The target was a bacterial PaaI family thioesterase.

Target sequence: MSLRPLPLPDRGLDSLFGYSELLHGDGEMRARIPVRPDLLQPFGLVHGGLYAAVAETLASIGTYMGVHERGMQAMGLSNSTSFLRPILHGHVNAHARVFHRGASTWLWDVEIRDDDDKLCAVTRMTIAVRPPRS

Starting binder sequence: GEEEAKERIREALAELNGSPNAERIDDSVLEKIARYARKRGFDPERVTPEEVLELAKAAVLENPKDPAFNAWFAMNFPEEAQEVLEALARAR

A model of the two together, with the target as the first chain:
């Protein structure tokens, strides 16, 4: 499966994460973020909120790219993230895959791994697909 | 030339965003805006920030099948992306 670069955001919360890579395909997204001190919680581990936020971005943007040409917007509805193993160094590596593309909801699974490919967090993300307000 | 056009567009986007990440704006974004500027009769080496924003909106409206550019636009200009979505929805 060949993924392509997505231009990196230069505004908003996502611009503060420092993505070194953001890739997209059909129903598939990947992100890579170098670990930095600004991303750590007080005890020196990557903050769990970063995992949830990255997962939300991947699912939301992945859905948007699939529904935009029909004039539909994508909004986060539910983010359920479980934290399994800490990351202290290296990179946060996120991989999102859609498993349900409904008329009003898309469901994504996001796996977050360290540089040794160990599973560190998992997210079930539900995205609402809605017409724009007008 | 092309590099001057991209630099002018980068400067304009940085001004619109107030962003410390302007240097990270992907060349593909700059190139697409420059192409649309020329297509619409603008000099891409002299575009204003307001013109750059309107050219980007026009690019999304006229080519909704470029998901990478459209996602970038939505992430950086969410209010304007909402306006574009409303226009696309009305055209259905």
């Amino acid at each position: 499966m060949s993924l392509r670069p997505l231009p990196l955001p230069d505004r908003g919360l996502d611009s503060l994460f420092g993505y070194s890579e953001l890739l997209h395909g059909d129903g598939e997204m990947r992100a890579r973020i170098p670990v930095r001190p600004d991303l750590l919680q007080p005890f020196g581990l990557v903050h769990g909120g970063l995992y949830a936020a990255v997962a939300e971005t991947l699912a939301s943007i992945g859905t948007y790219m699939g529904v935009h040409e029909r004039g539909m917007q994508a909004m986060g509805l539910s983010n359920s993230t479980s934290f399994l193993r800490p990351i202290l160094h290296g990179h946060v590596n996120a991989h999102a895959r859609v498993f349900h593309r409904g008329a009003s909801t898309w469901l994504w699974d996001v796996e977050i791994r360290d540089d040794d490919d160990k599973l560190c967090a998992v997210t079930r993300m539900t995205i609402a697909v809605r017409p724009p307000r007008s | 030339g092309e590099e001057e056009a991209k630099e002018r567009i980068r400067e304009a986007l940085a001004e619109l965003n107030g962003s410390p990440n302007a240097e990270r704006i992907d060349d593909s974004v700059l190139e697409k805006i420059a192409r649309y500027a020329r297509k619409r009769g603008f000099d891409p080496e002299r575009v204003t920030p307001e013109e750059v924003l309107e050219l980007a909106k026009a690019a999304v409206l006229e080519n909704p099948k470029d998901p990478a550019f459209n996602a970038w636009f939505a992430m950086n200009f969410p209010e304007e992306a909402q306006e574009v979505l409303e226009a696309l929805a009305r055209a259905r």

All the structures and binding effects here were computed rather than measured, so experiments might tell a different story.

## Step 1: L88A and R92Q

The predicted binding verdict for L88A and R92Q in the binder: worsened, compared with the baseline, our best design so far. Leu88, in the binder's last helix, had rested against the target's His68, and Arg92 had hydrogen-bonded to the backbone of the target's Arg70. Neither shorter replacement held a lasting contact. The binder's tail probably needed that reach, though either mutation could have caused the loss.

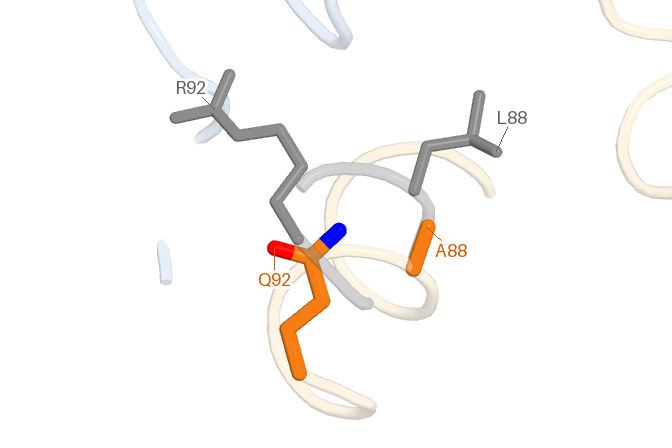
R92Q and L88A, with the old binder laid onto the new pose, old side chains gray and new ones orange; target residues, blue in these close-ups, are too distant to appear. Each close-up shows one of several predicted models, with close polar atoms joined by dashes; the discussion ignores those that don't recur across predictions.

## Step 2: D26Q and A81G

As for D26Q and A81G, the binder ended up binding worse in the prediction. In a binder loop, Gln26 kept the aspartate's contact with the target's Pro7 and added a hydrogen bond to the backbone of neighboring Leu6. Gly81 lost alanine's faint touch on the target's Tyr64, and the binder's Met75 lost the target's Pro9. Glycine tends to loosen helices, which may have outweighed the new bond.

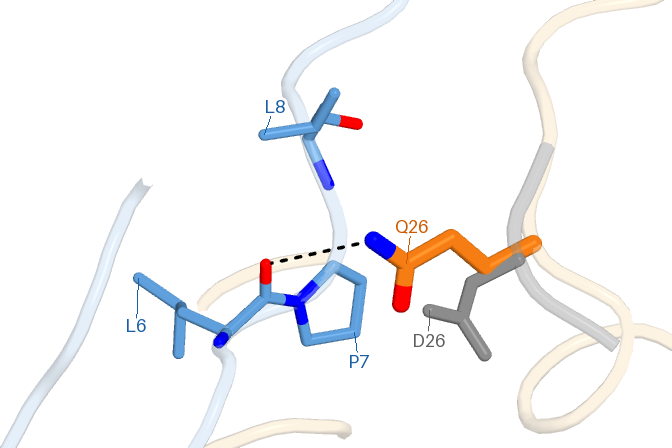
D26Q beside the target's Leu6, Pro7 and Leu8.

## Step 3: A74V and Q82L

Relative to the baseline, A74V and Q82L seemed, in the model, to strongly disfavor complex formation. The binder's Ala74 had sat against the target's Tyr64, while Gln82 had grazed the target's Gln73, Pro132 and Arg133. The variant could not be placed reliably. Branched valine may have crowded the tyrosine, but leucine also removed a polar group, so the cause stayed open.

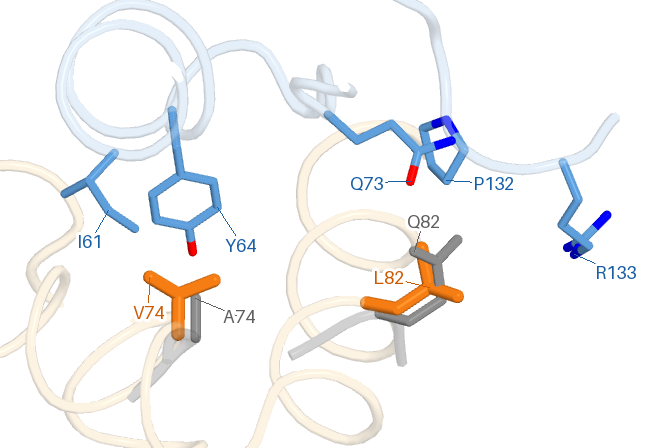
Q82L and A74V with the target's Ile61, Tyr64, Gln73, Pro132 and Arg133.

## Step 4: V60F and R90M

V60F and R90M on the target: probable severe impairment, according to the model. Val60, in the binder's third helix, had only skimmed the target's His68, and Arg90 had no regular partner on the target. No dependable bound structure emerged, and those sparse contacts did not explain so large a drop.

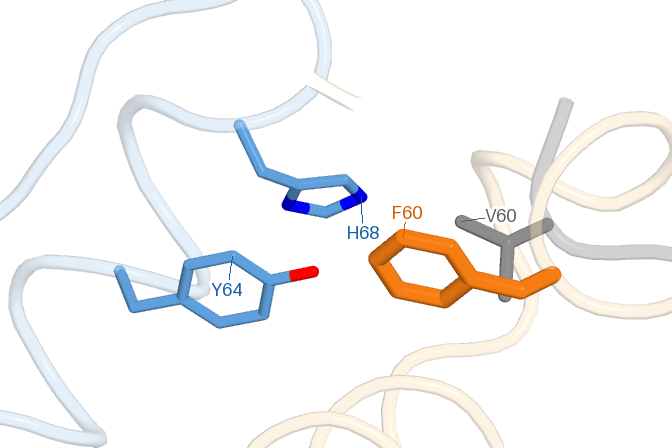
V60F near the target's Tyr64 and His68.

## Step 5: P64K and Q82K

The computed verdict on P64K and Q82K was essentially unchanged binding. In a binder loop, Lys64 touched the target's Glu69 as proline had, and Lys82 stayed at the fringe of the target's Pro132 and Arg133. Despite the opposite charges, Lys64 formed no salt bridge with the glutamate. We stayed with the starting design.

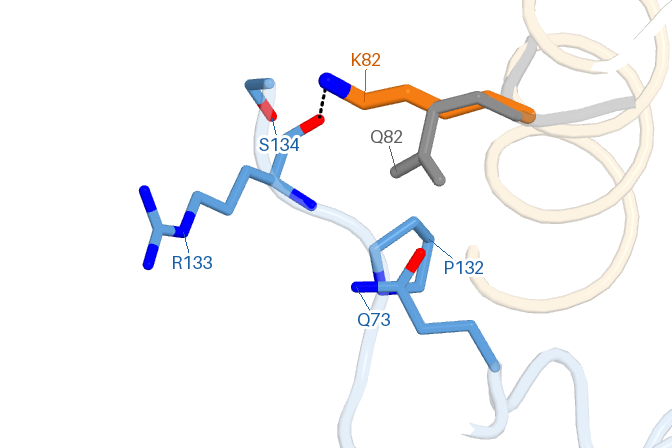
Q82K near the target's Gln73, Pro132, Arg133 and Ser134.

## Step 6: A71F and Q82L

For predicted binding to the target, A71F and Q82L were harmful. Ala71, in the binder's fourth helix, had touched the target's Met65. Phenylalanine also reached the target's Leu6, Pro7, Leu22 and Ile61, and Leu82 settled against Pro132.

Hydrophobic partners suit such side chains, but the binder's Asn17, Val29 and Ala68 lost their respective contacts with the target's Arg11, Pro7 and His24. The large ring may have shifted the binder in its seat, although it was not tested alone.

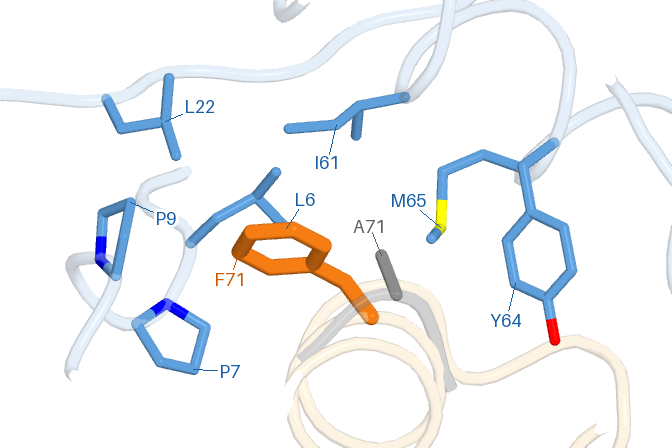
A71F among the target's Leu6, Pro7, Pro9, Leu22, Ile61, Tyr64 and Met65.

## Step 7: A71K and Q82I

With A71K and Q82I in the binder, the modelled binding verdict was that it had worsened sharply. No trustworthy pose remained. Lysine put a charge where alanine had met the target's hydrophobic Met65, and isoleucine replaced a polar residue at the rim. Both larger residues at binder position 71 had now accompanied a loss, suggesting limited room, but each came with a mutation at 82.

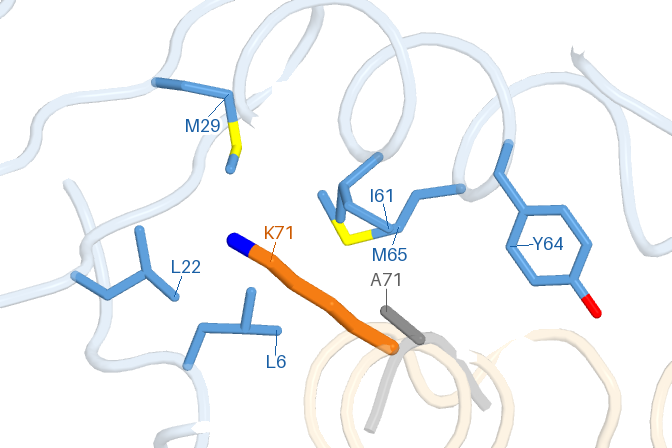
A71K laid onto the earlier design's pose, with the target's Leu6, Leu22, Met29, Ile61, Tyr64 and Met65.

## Step 8: A68V

As for A68V, the binder was predicted to bind worse. Ala68, in the fourth helix, had lain against His24 on a target strand. With valine, the binder's position became uncertain. Since this mutation came alone, we could pin the loss on it: plausibly the branched side chain was too wide, or less comfortable in the helix.

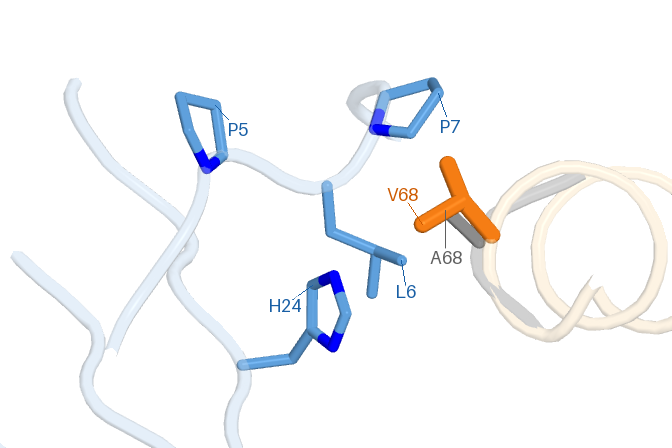
A68V near the target's Pro5, Leu6, Pro7 and His24.

## Step 9: R24W

Relative to the baseline, R24W seemed to disfavor the modelled complex. Arg24, in a binder loop, had brushed the target's Leu8 and Ser15. Tryptophan found no stable partner, and the binder's Asn21 lost contact with the target's Asp10. A flexible, polar side chain may have suited this edge better than a rigid ring.

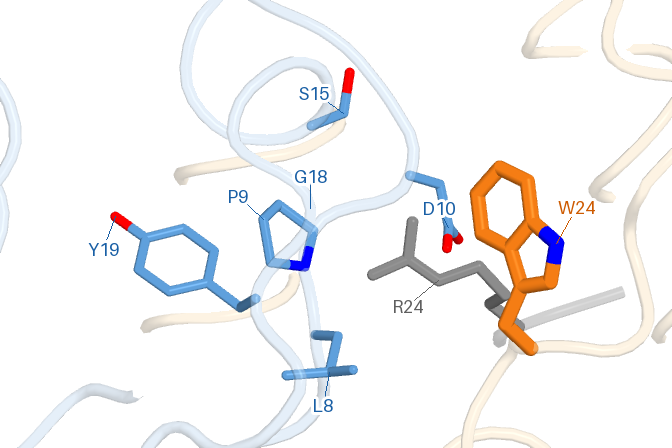
R24W with the target's Leu8, Pro9, Asp10, Ser15, Gly18 and Tyr19.

## Step 10: Q82W

Q82W on the target: probable impairment, by the computation. Glutamine had lightly touched the target's Gln73, Pro132 and Arg133, and tryptophan left the binding geometry unresolved. Leucine and isoleucine here had also appeared in losing designs, while lysine had been tolerated. That suggested a preference for polar side chains, though only tryptophan was tested on its own.

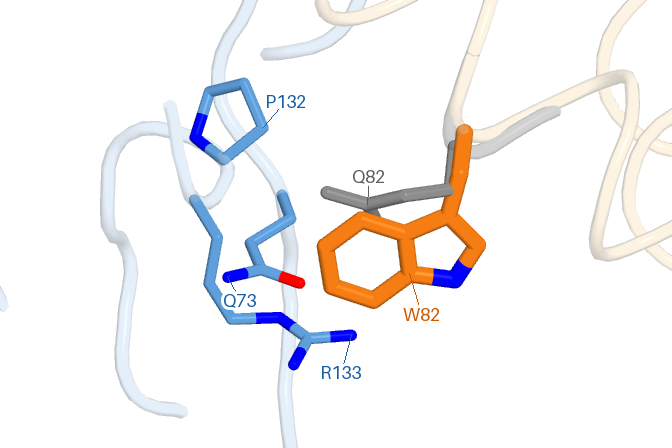
Q82W beside the target's Gln73, Pro132 and Arg133.

## Step 11: N70S and L88F

The verdict on N70S and L88F was improved predicted binding. The binder's Ser70 preserved asparagine's hydrogen bond to the target's His68 with a smaller side chain. Phe88 kept leucine's contact with that histidine and extended to the target's Glu69, which also gained a salt bridge from the binder's Lys65.

A broad ring may have covered this target loop better, consistent with the loss when Leu88 was shortened in step 1. Neither mutation could take sole credit, and both entered the baseline.

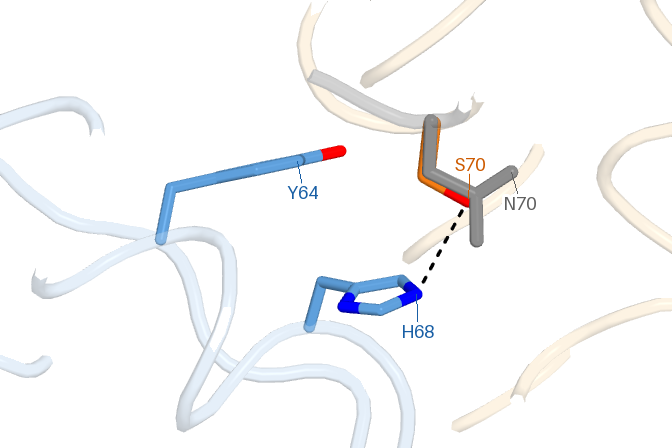
N70S beside the target's Tyr64 and His68.

## Step 12: M75D and A81I

For binding to the target, M75D and A81I were predicted to be very harmful. The binder's Met75 had nestled against the target's Pro9 and Ile61, while Ala81 had just reached Tyr64. The variant yielded no credible pose. Aspartate is short, charged and costly to bury against nonpolar residues, making it a likely culprit, but the bulkier isoleucine could have contributed.

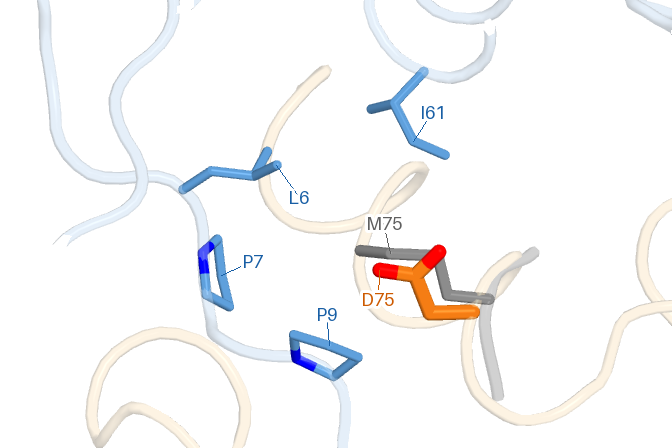
M75D laid onto the earlier design's pose, with the target's Leu6, Pro7, Pro9 and Ile61.

## Step 13: E86R

The computed binding verdict for E86R in the binder: improved. Glu86, in the last helix, had leaned on the target's Pro132. Arginine kept that contact and donated a hydrogen bond to the backbone of the target's Arg133, something glutamate could not ordinarily do.

The binder's Glu79 also formed a salt bridge with Arg133, and Gln82 moved against it, although Asn17 and Ala89 lost contacts. A firmer hold on the target's tail probably explained the gain, and E86R joined the baseline.

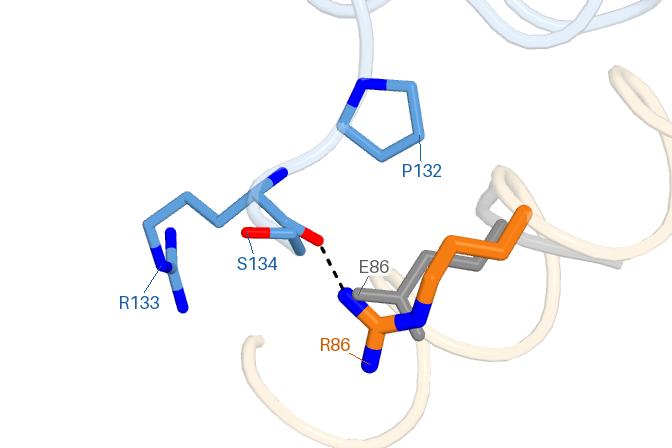
E86R with the target's Pro132, Arg133 and Ser134.

## Step 14: A81Q

As for A81Q, the binder ended up with weaker predicted binding. Where alanine had only grazed the target's Tyr64, glutamine pressed against it and made a hydrogen bond. The contacts did not explain the loss. With glycine and isoleucine also appearing in losing designs, alanine remained the safest choice here.

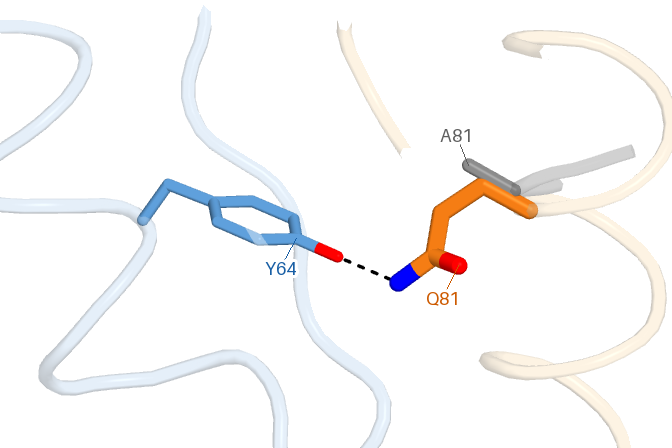
A81Q beside the target's Tyr64.

## Step 15: P67K and A89R

Relative to the baseline, P67K and A89R seemed to favor complex formation in the model. The binder's Lys67 retained proline's contact with the target's Met65. Ala89 had been marginally in touch with the target's Arg70 and Gly71, whereas arginine lay against Gly71, Pro131 and Pro132.

Its long side chain spanned two target loops, a plausible source of the gain, though Lys67 may have helped too. The binder's Arg24 and Asn76 lost hydrogen bonds, while Asn17 regained the target's Arg11. Both mutations were carried forward.

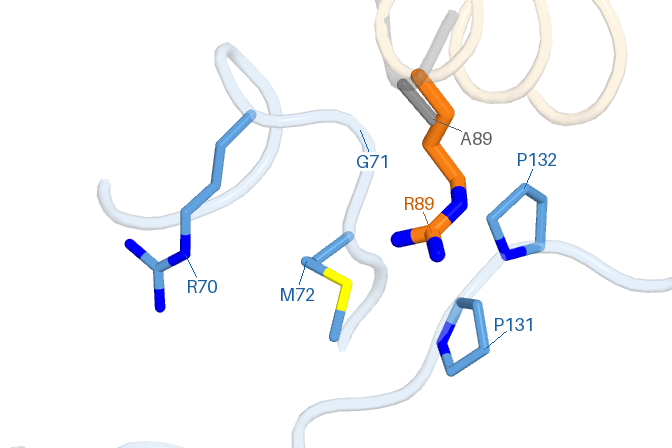
A89R among the target's Arg70, Gly71, Met72, Pro131 and Pro132.

## Step 16: K65H

K65H on the target: probably a wash in predicted binding. By now the binder's Lys65 no longer held its salt bridge and only skirted the target's Glu69. Histidine did the same, so apparently there was little to lose. The baseline kept lysine.

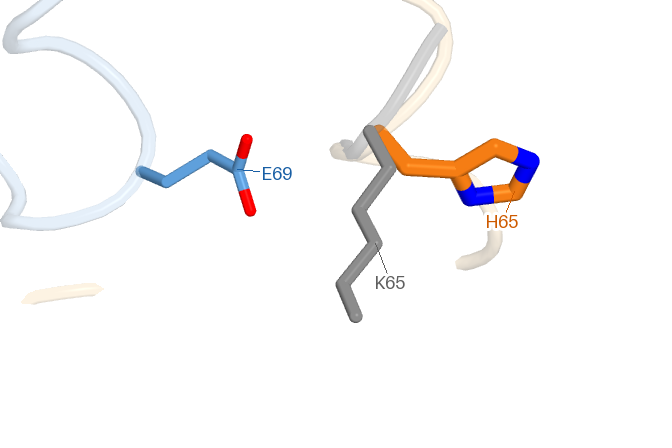
K65H near the target's Glu69.

## Step 17: N17L

The modelled verdict on N17L was binding more or less unchanged. In the binder's first helix, leucine lay against the target's Arg11 as asparagine had, and the binder's Asn76 gained a hydrogen bond to that arginine's backbone. The contact evidently tolerated either a polar or a nonpolar side chain, and Asn17 stayed.

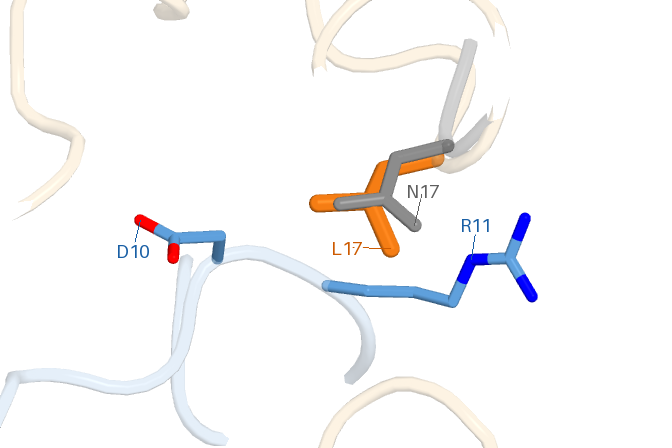
N17L beside the target's Asp10 and Arg11.

## Step 18: L85R

For predicted binding, L85R was severely harmful. The binder's Leu85 had fitted among the target's Tyr64, His68, Gly71, Met72, Gln73 and Pro132. Arginine hydrogen-bonded to Tyr64 but gave up His68 and Met72. The binder's Glu79 also lost its salt bridge to the target's Arg133, and Gln82 its hydrogen bond to Gln73. This pocket apparently needed a compact hydrophobic side chain, and new polar bonds could not compensate.

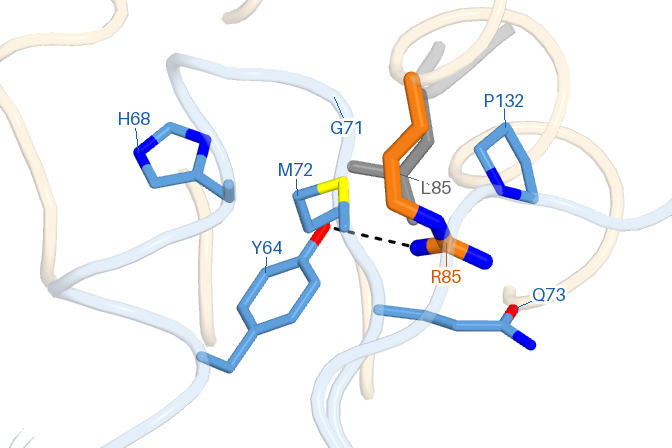
L85R among the target's Tyr64, His68, Gly71, Met72, Gln73 and Pro132.

## What the target wanted

The best design came from step 15 and carried P67K, N70S, E86R, L88F and A89R. Its predicted binding was far better than the starting design's, and its interface was modelled with confidence.

Final binder sequence: GEEEAKERIREALAELNGSPNAERIDDSVLEKIARYARKRGFDPERVTPEEVLELAKAAVLENPKDKAFSAWFAMNFPEEAQEVLRAFRRAR

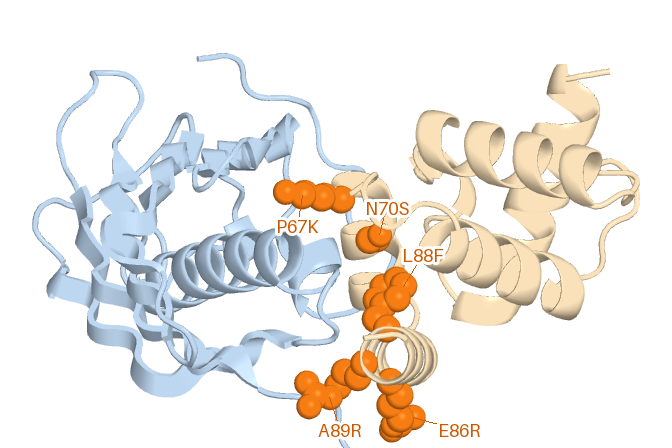
The whole final complex, with the target pale blue, the binder pale orange and side chains that differ from the start as orange spheres.

The predictions favored an interface carried mainly by the binder's fourth and fifth helices. Leu85 was the clearest anchor, filling the pocket beside the target's Tyr64 and His68. The binder's Met75 covered the target's Pro9 and Ile61, and its untested Trp72 and Val29 met Pro7. Alanine remained the preferred residue at binder positions 68, 71, 74 and 81, although the evidence at 71 and 74 came only from paired mutations.

Around that center, the predictions favored long side chains that lay along the target's loops. Arg86 reached the backbone of the target's Arg133, with polar Glu79 and Gln82 supporting the same region. In combination with their partner mutations, the binder's Phe88 covered the target's His68 and Glu69, and its Arg89 spanned Gly71 and Pro132. Binder positions 17 and 65 tolerated the substitutions tried.

The predictions argued against charge at binder position 85 and probably at 71 and 75, against enlarging those alanines, against tryptophan at 24 or 82, and against shortening 88 and 92 together. They favored extending contacts at the rim while preserving the snug hydrophobic center.